Student: The target is a bacterial DUF2185 domain-containing protein: MKIIEENKNKSAITTKYVVNNNSIIVSVFYDEDGDWQFFGKEEVSEEDAIVVSIQEMIDIDKSLVNLPDLKEGESAYRKNKESIWLIRK

The starting nanobody, numbered sequentially along its chain, is: EVQLVESGGGLVQAGGSLRLFCAASGFTFSKASMAWLRQAPGKRREWVALILGSGKTLYAKSVKDRFTISRDNAKNTVSLQMNSLKPEDTAIYFCAKPEGLFYFGYDSWGQGTQVTVSS

Co-folded model of the target and the binder:
């Protein structure tokens, strides 16, 4: 699944650090059920979770449109916002 | 052995309410996060609601303020109160136990319970 092909109203999980503190997204998960999760560099707990739409995530970081095609259970990572995404299986 | 059994599904008119139940066994329920998922005909399974071991709840935006997830650690049950139901809520609803931190998958699934919302 490419994020640009996903339902823009679909709910996803991110963290308060990404939404409130402008933390750069460096890890993206497309899980076994086709759900998306987005993380910065911060160590996170379940209490840090925030629900957003796919459209809201793209609005926060437009470089997400460059995510590769991910299969269920794959993740992508990058060093910084200017780096390319690398797939991890 | 983990077992999850859903119940409470049925046929309801739009605007109506239903309450789903999930009976859980085979793991330390009070420490586990639990989820409700749904799958509509011809669509992928999607998460609906999540309740953490701490009691914190998260909802998909499509159901927020209409659905309420809750747990009873004494009875090892998770429930989903569904209010103001819409035809688009028609789906098989599954109780699931998430795998790992931030729910990168699910270890176990129930068989599901059908919810049908007529217009």
């Amino acid at each position: 699944m490419k994020i640009i092909e996903e339902n823009k109203n679909k709910s996803a999980i991110t963290t308060k650090y990404v939404v409130n503190n402008n933390s750069i997204i460096v890890s993206v998960f497309y899980d076994e059920d086709g759900d998306w999760q987005f993380f910065g560099k911060e160590e996170v707990s379940e209490e840090d979770a925030i629900v957003v739409s796919i459209q809201e995530m793209i609005d926060i970081d437009k470089s997400l449109v460059n995510l590769p095609d991910l299969k269920e259970g794959e993740s992508a990572y990058r060093k910084n916002k200017e780096s390319i995404w690398l797939i991890r299986k | 052995e983990v077992q999850l059994v859903e119940s409470g599904g049925g046929l309801v008119q739009a605007g109506g309410s239903l309450r789903l139940f999930c009976a859980a066994s085979g793991f330390t329920f009070s420490k586990a996060s639990m989820a409700w998922l749904r799958q509509a005909p011809g669509k992928r399974r999607e998460w609906v609601a999540l309740i953490l071991g701490s009691g914190k709840t998260l909802y998909a935006k499509s159901v927020k303020d209409r659905f309420t997830i809750s747990r009873d650690n004494a009875k090892n049950t998770v429930s989903l109160q569904m209010n103001s139901l819409k035809p688009e809520d028609t789906a098989i609803y599954f109780c699931a136990k998430p795998e790992g931190l931030f729910y990168f998958g699910y270890d176990s699934w129930g068989q599901g319970t059908q919810v049908t919302v007529s217009s």

Tutor: Every structure and every effect on binding here comes from computation, not experiment.

Student: Judge the nanobody variant with S33Y and F102Y: does binding drop?

Tutor: Yes, predicted binding drops sharply. In the starting binder, S33 in CDR1 hydrogen-bonds to target E46, and F102 in CDR3 rests against target F39, V44, E46 and A49. The variant has no reliable pose. Either tyrosine could crowd the area around E46.

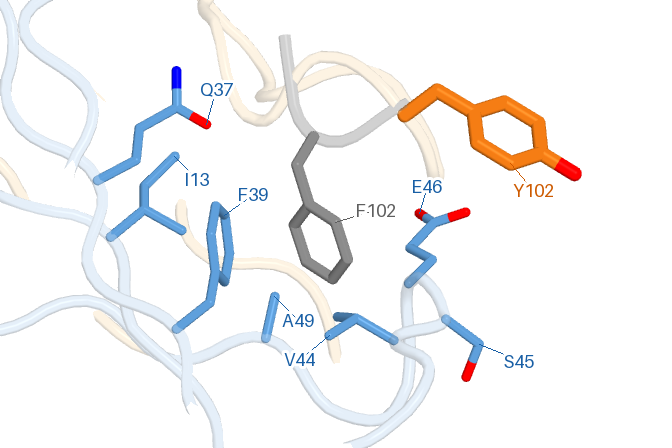
F102Y near target F39, V44, E46 and A49, with the old side chain gray, the new one orange and target residues blue. Dashes in these pictures mark polar contacts in a single prediction; the text counts only contacts that most of the models share.

Student: True or false: Y59M with F102G would outperform the baseline, our best design so far.

Tutor: False, it is predicted to underperform. Y59 in CDR2 only grazes target V51, whereas glycine removes the whole F102 side chain from a largely hydrophobic patch. That seems the likelier cause, though the variant's placement is uncertain.

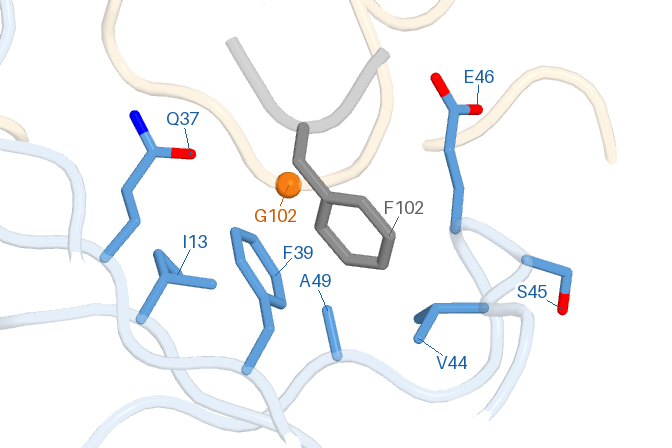
F102G beside target F39, V44, E46 and A49.

Student: If L101V and F104L went into the binder, would the complex be more or less stable?

Tutor: More stable, by prediction, so both join the baseline. In CDR3, V101 keeps leucine's contact with target E46, while position 104 trades target F29 and Q37 for I13. Smaller hydrophobic side chains may fit better, but neither mutation can be credited alone.

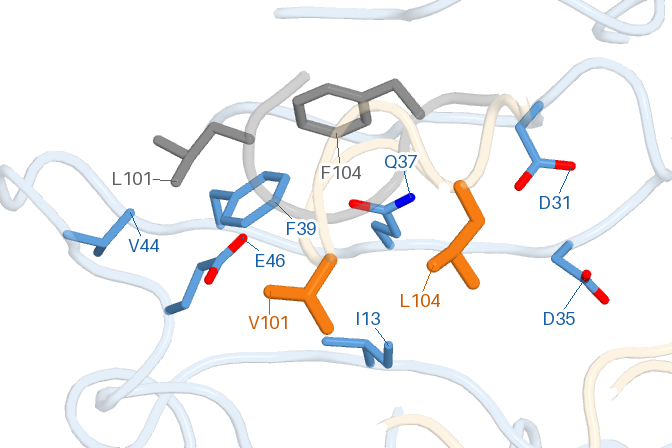
F104L and L101V with target I13, Q37 and E46.

Student: Does L52K improve binding, or is it a liability?

Tutor: It's a major predicted liability. L52 in CDR2 lies against target E46, and with lysine no convincing complex emerges. A positive charge beside glutamate sounds attractive, but leucine's branched, nonpolar shape may matter more.

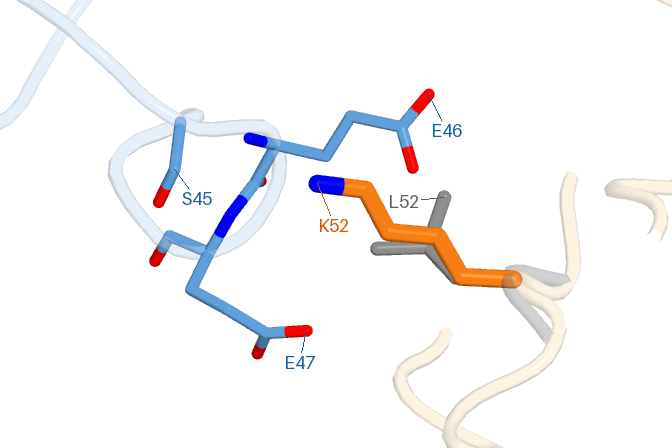
L52K laid onto the earlier pose, near target S45, E46 and E47.

Student: Do L52H, V101H and Y106H together hurt binding?

Tutor: Yes, modelled binding suffers badly. L52 and V101 both touch target E46, and Y106 touches target D33. The variant cannot be placed reliably. Polar histidine rings may be poor substitutes for the aliphatic side chains around E46.

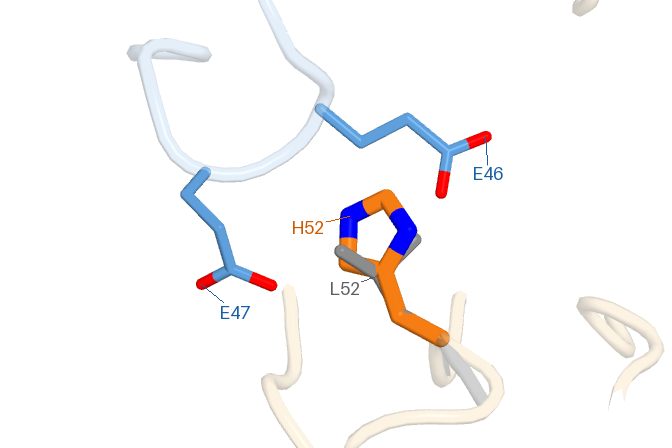
L52H laid onto the earlier pose, near target E46 and E47.

Student: How does P98L compare with the baseline?

Tutor: It probably outperforms it, and is carried forward. Neither residue at this CDR3 position makes lasting contact with the target, and binder S33 loses its hydrogen bond to target E46, so the contacts don't explain the gain. Removing proline's backbone constraint may let the loop settle differently.

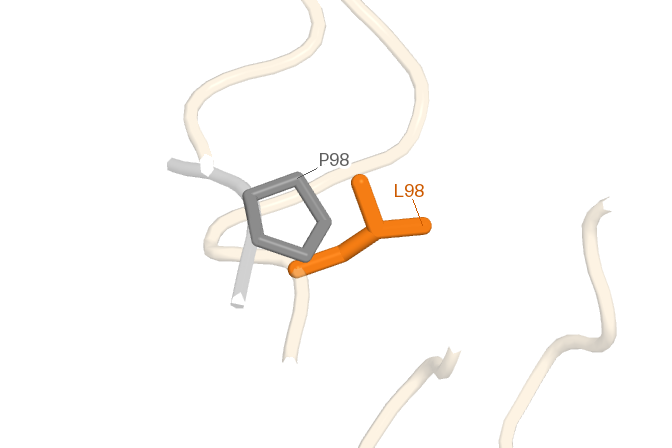
P98L, with no target residue close enough to draw.

Student: Judge the variant with G53P, F102L and Y103R: does binding drop?

Tutor: No, predicted binding climbs steeply, and all three enter the baseline. L102 keeps target F39, V44, E46 and A49, gives up phenylalanine's contacts with I13 and S45, and adds a backbone hydrogen bond to E46. R103 retains tyrosine's contact with target F29, loses a backbone hydrogen bond to Q37 and reaches F39. Arginine's flat, charged tip often suits aromatic rings. P53, like the glycine, has no steady target contact, while neighbouring L52 now also touches target E47.

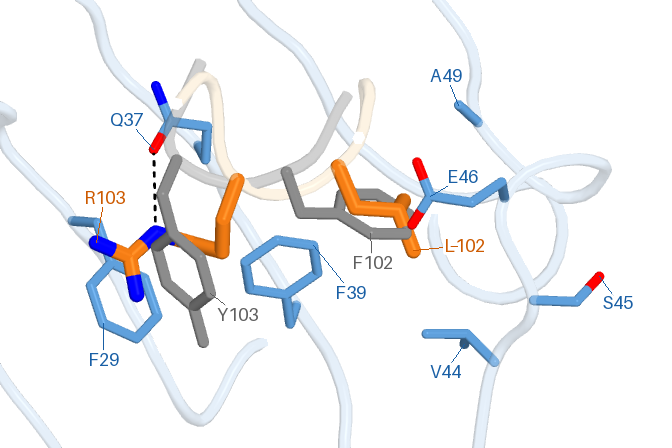
F102L and Y103R among target F29, F39, V44 and E46.

Student: True or false: K56L with L58F would outperform the baseline.

Tutor: False, it is expected to fall far short. In CDR2, K56 hydrogen-bonds to the backbone of target E47 and A49, and L58 sits against target A49 and V51. No trustworthy pose remains. Leucine's side chain cannot donate those bonds, and phenylalanine may be too bulky.

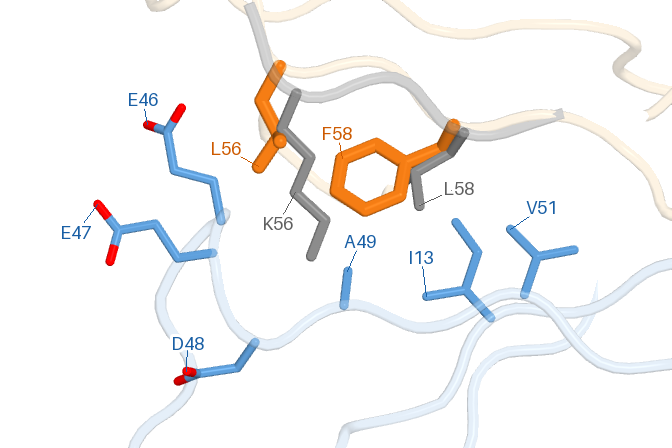
L58F and K56L near target E47, A49 and V51.

Student: With L102V, would the complex be more or less stable?

Tutor: Less stable, in the model. Valine still touches target F39, V44 and E46, but loses A49 and the backbone hydrogen bond to E46. One carbon smaller, it seems to underfill the site.

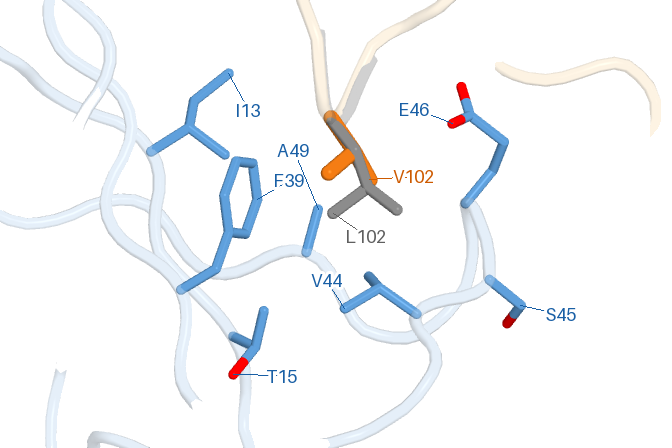
L102V beside target F39, V44, E46 and A49.

Student: Is L102F an improvement or a liability?

Tutor: A predicted liability. Phenylalanine adds contacts with target I13 and S45, yet the backbone hydrogen bond to E46 disappears and binder R103 loses target F39. This reversal isolates a benefit of leucine, and suggests that fit matters more than touching extra residues.

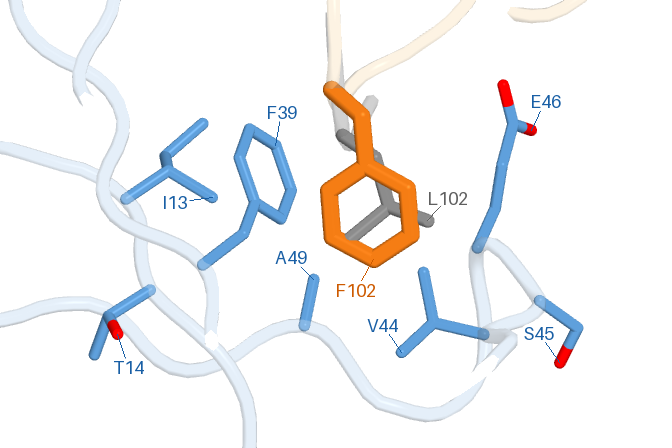
L102F among target I13, F39, S45 and E46.

Student: Do K56R and V101W hurt binding?

Tutor: Yes, computed binding is far weaker. R56 bonds to the backbone of target E46 and A49, rather than E47 and A49. W101 spreads over target V44, S45, E46 and A49, but binder positions 101 and 102 both lose their backbone hydrogen bonds to E46. Either larger side chain might displace the loop.

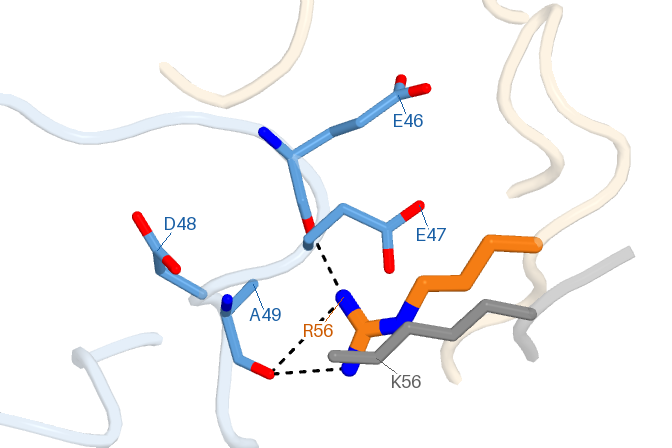
K56R beside target E46, E47 and A49.

Student: Evaluate R103F with L104R against the baseline.

Tutor: It probably underperforms by a wide margin. F103 leaves target F29 and F39 for I13 and Q37, with a backbone hydrogen bond to Q37. Position 104 only skims the target, before and after. Binder V101 also loses its bond to target E46, and L102 its contact with target A49, suggesting a disturbance along CDR3.

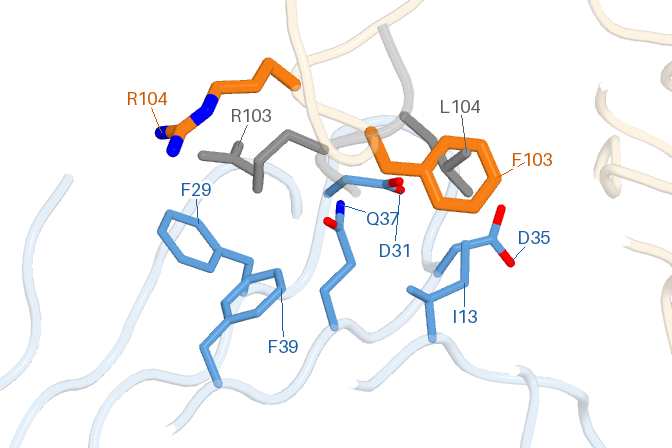
R103F and L104R with target I13, F29, Q37 and F39.

Student: Judge K56Q, L102Y and R103S together: does binding drop?

Tutor: Yes, predicted binding drops steeply, with no dependable pose. The variant replaces the lysine that bonds to the target backbone, the leucine against target F39 and V44, and the arginine against F29 and F39. Their shares of the loss can't be separated.

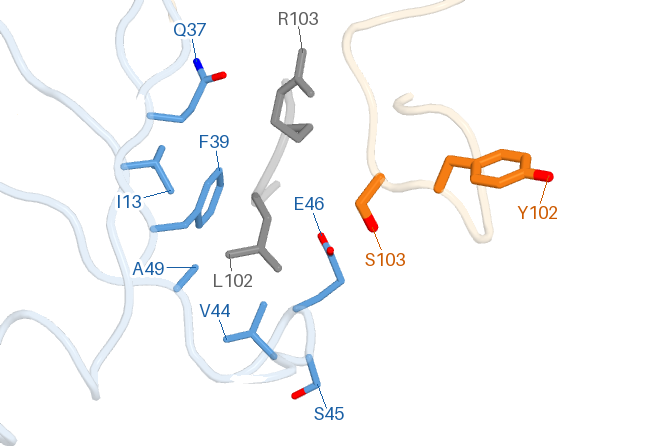
L102Y and R103S laid onto the earlier pose, near target Q37, F39 and E46.

Student: True or false: T57P with V101L would beat the baseline.

Tutor: False, it is predicted to do far worse. L101 still touches target E46, but the backbone hydrogen bonds from binder positions 101 and 102 vanish. Position 57 has no steady target contact either way, though proline could distort CDR2, where K56 no longer packs against target E47.

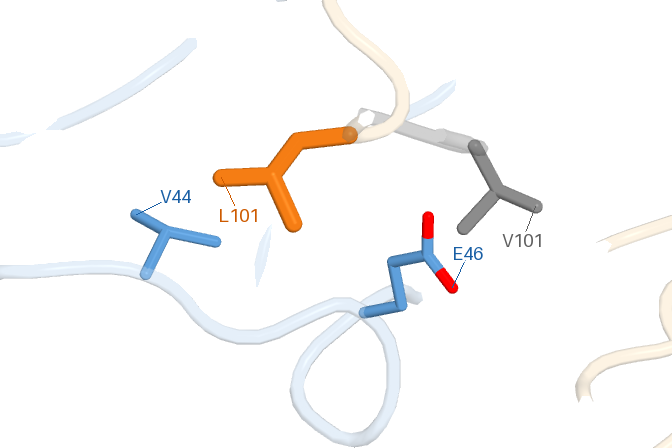
V101L near target V44 and E46, with the old binder laid onto the new pose.

Student: If R103S alone went in, would the complex be more or less stable?

Tutor: Much less stable, by prediction, and the binder's placement becomes uncertain. Serine is presumably too short to span target F29 and F39, and it also removes a positive charge near an acidic surface.

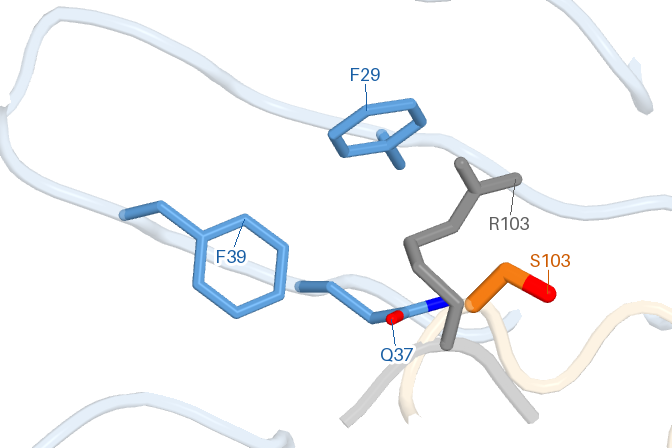
R103S beside target F29, Q37 and F39.

Student: Do S54A and K56N improve binding, or are they a liability?

Tutor: They're a serious liability in the model, which finds no convincing pose. Alanine lacks the hydroxyl of S54, which hydrogen-bonds to target E47, and asparagine may not reach the target backbone as lysine does.

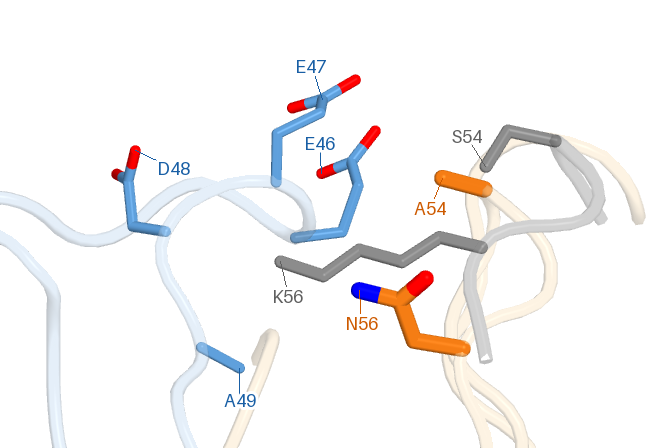
K56N and S54A near target E47 and A49.

Student: Which design is best overall?

Tutor: The one carrying G53P, P98L, L101V, F102L, Y103R and F104L. It has a confidently modelled interface and is predicted to bind far better than the start: EVQLVESGGGLVQAGGSLRLFCAASGFTFSKASMAWLRQAPGKRREWVALILPSGKTLYAKSVKDRFTISRDNAKNTVSLQMNSLKPEDTAIYFCAKLEGVLRLGYDSWGQGTQVTVSS

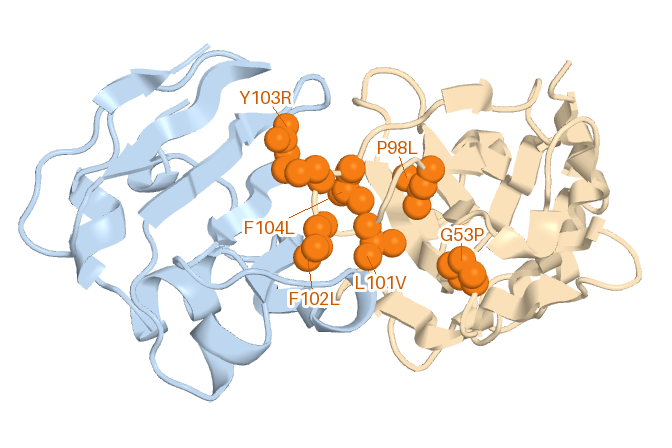
The final complex, with the target pale blue, the binder pale orange and side chains that differ from the start as orange spheres.

Student: What does this target want from a binder?

Tutor: The predictions favor a closely fitted CDR3. Leucine at 102 suits the patch around target F39, V44 and A49 better than valine or phenylalanine. Arginine at 103 covers target F29 and F39, and compact V101 joins L102 in backbone hydrogen bonds to target E46. Away from the target, leucine beats proline at 98.

In CDR2, they favor nonpolar L52 against target E46 and E47. Hydrogen-bonding S54 and K56 and hydrophobic L58 look worth keeping, though they change only alongside other mutations. The framework contacts go untested: binder R44, R45 and K61 form salt bridges with target E72, D33 and E56, and binder W47 covers target S11, I13 and V51.

The predictions argue against lysine at 52, serine at 103 and resizing L102, and more tentatively against replacing K56 or enlarging V101.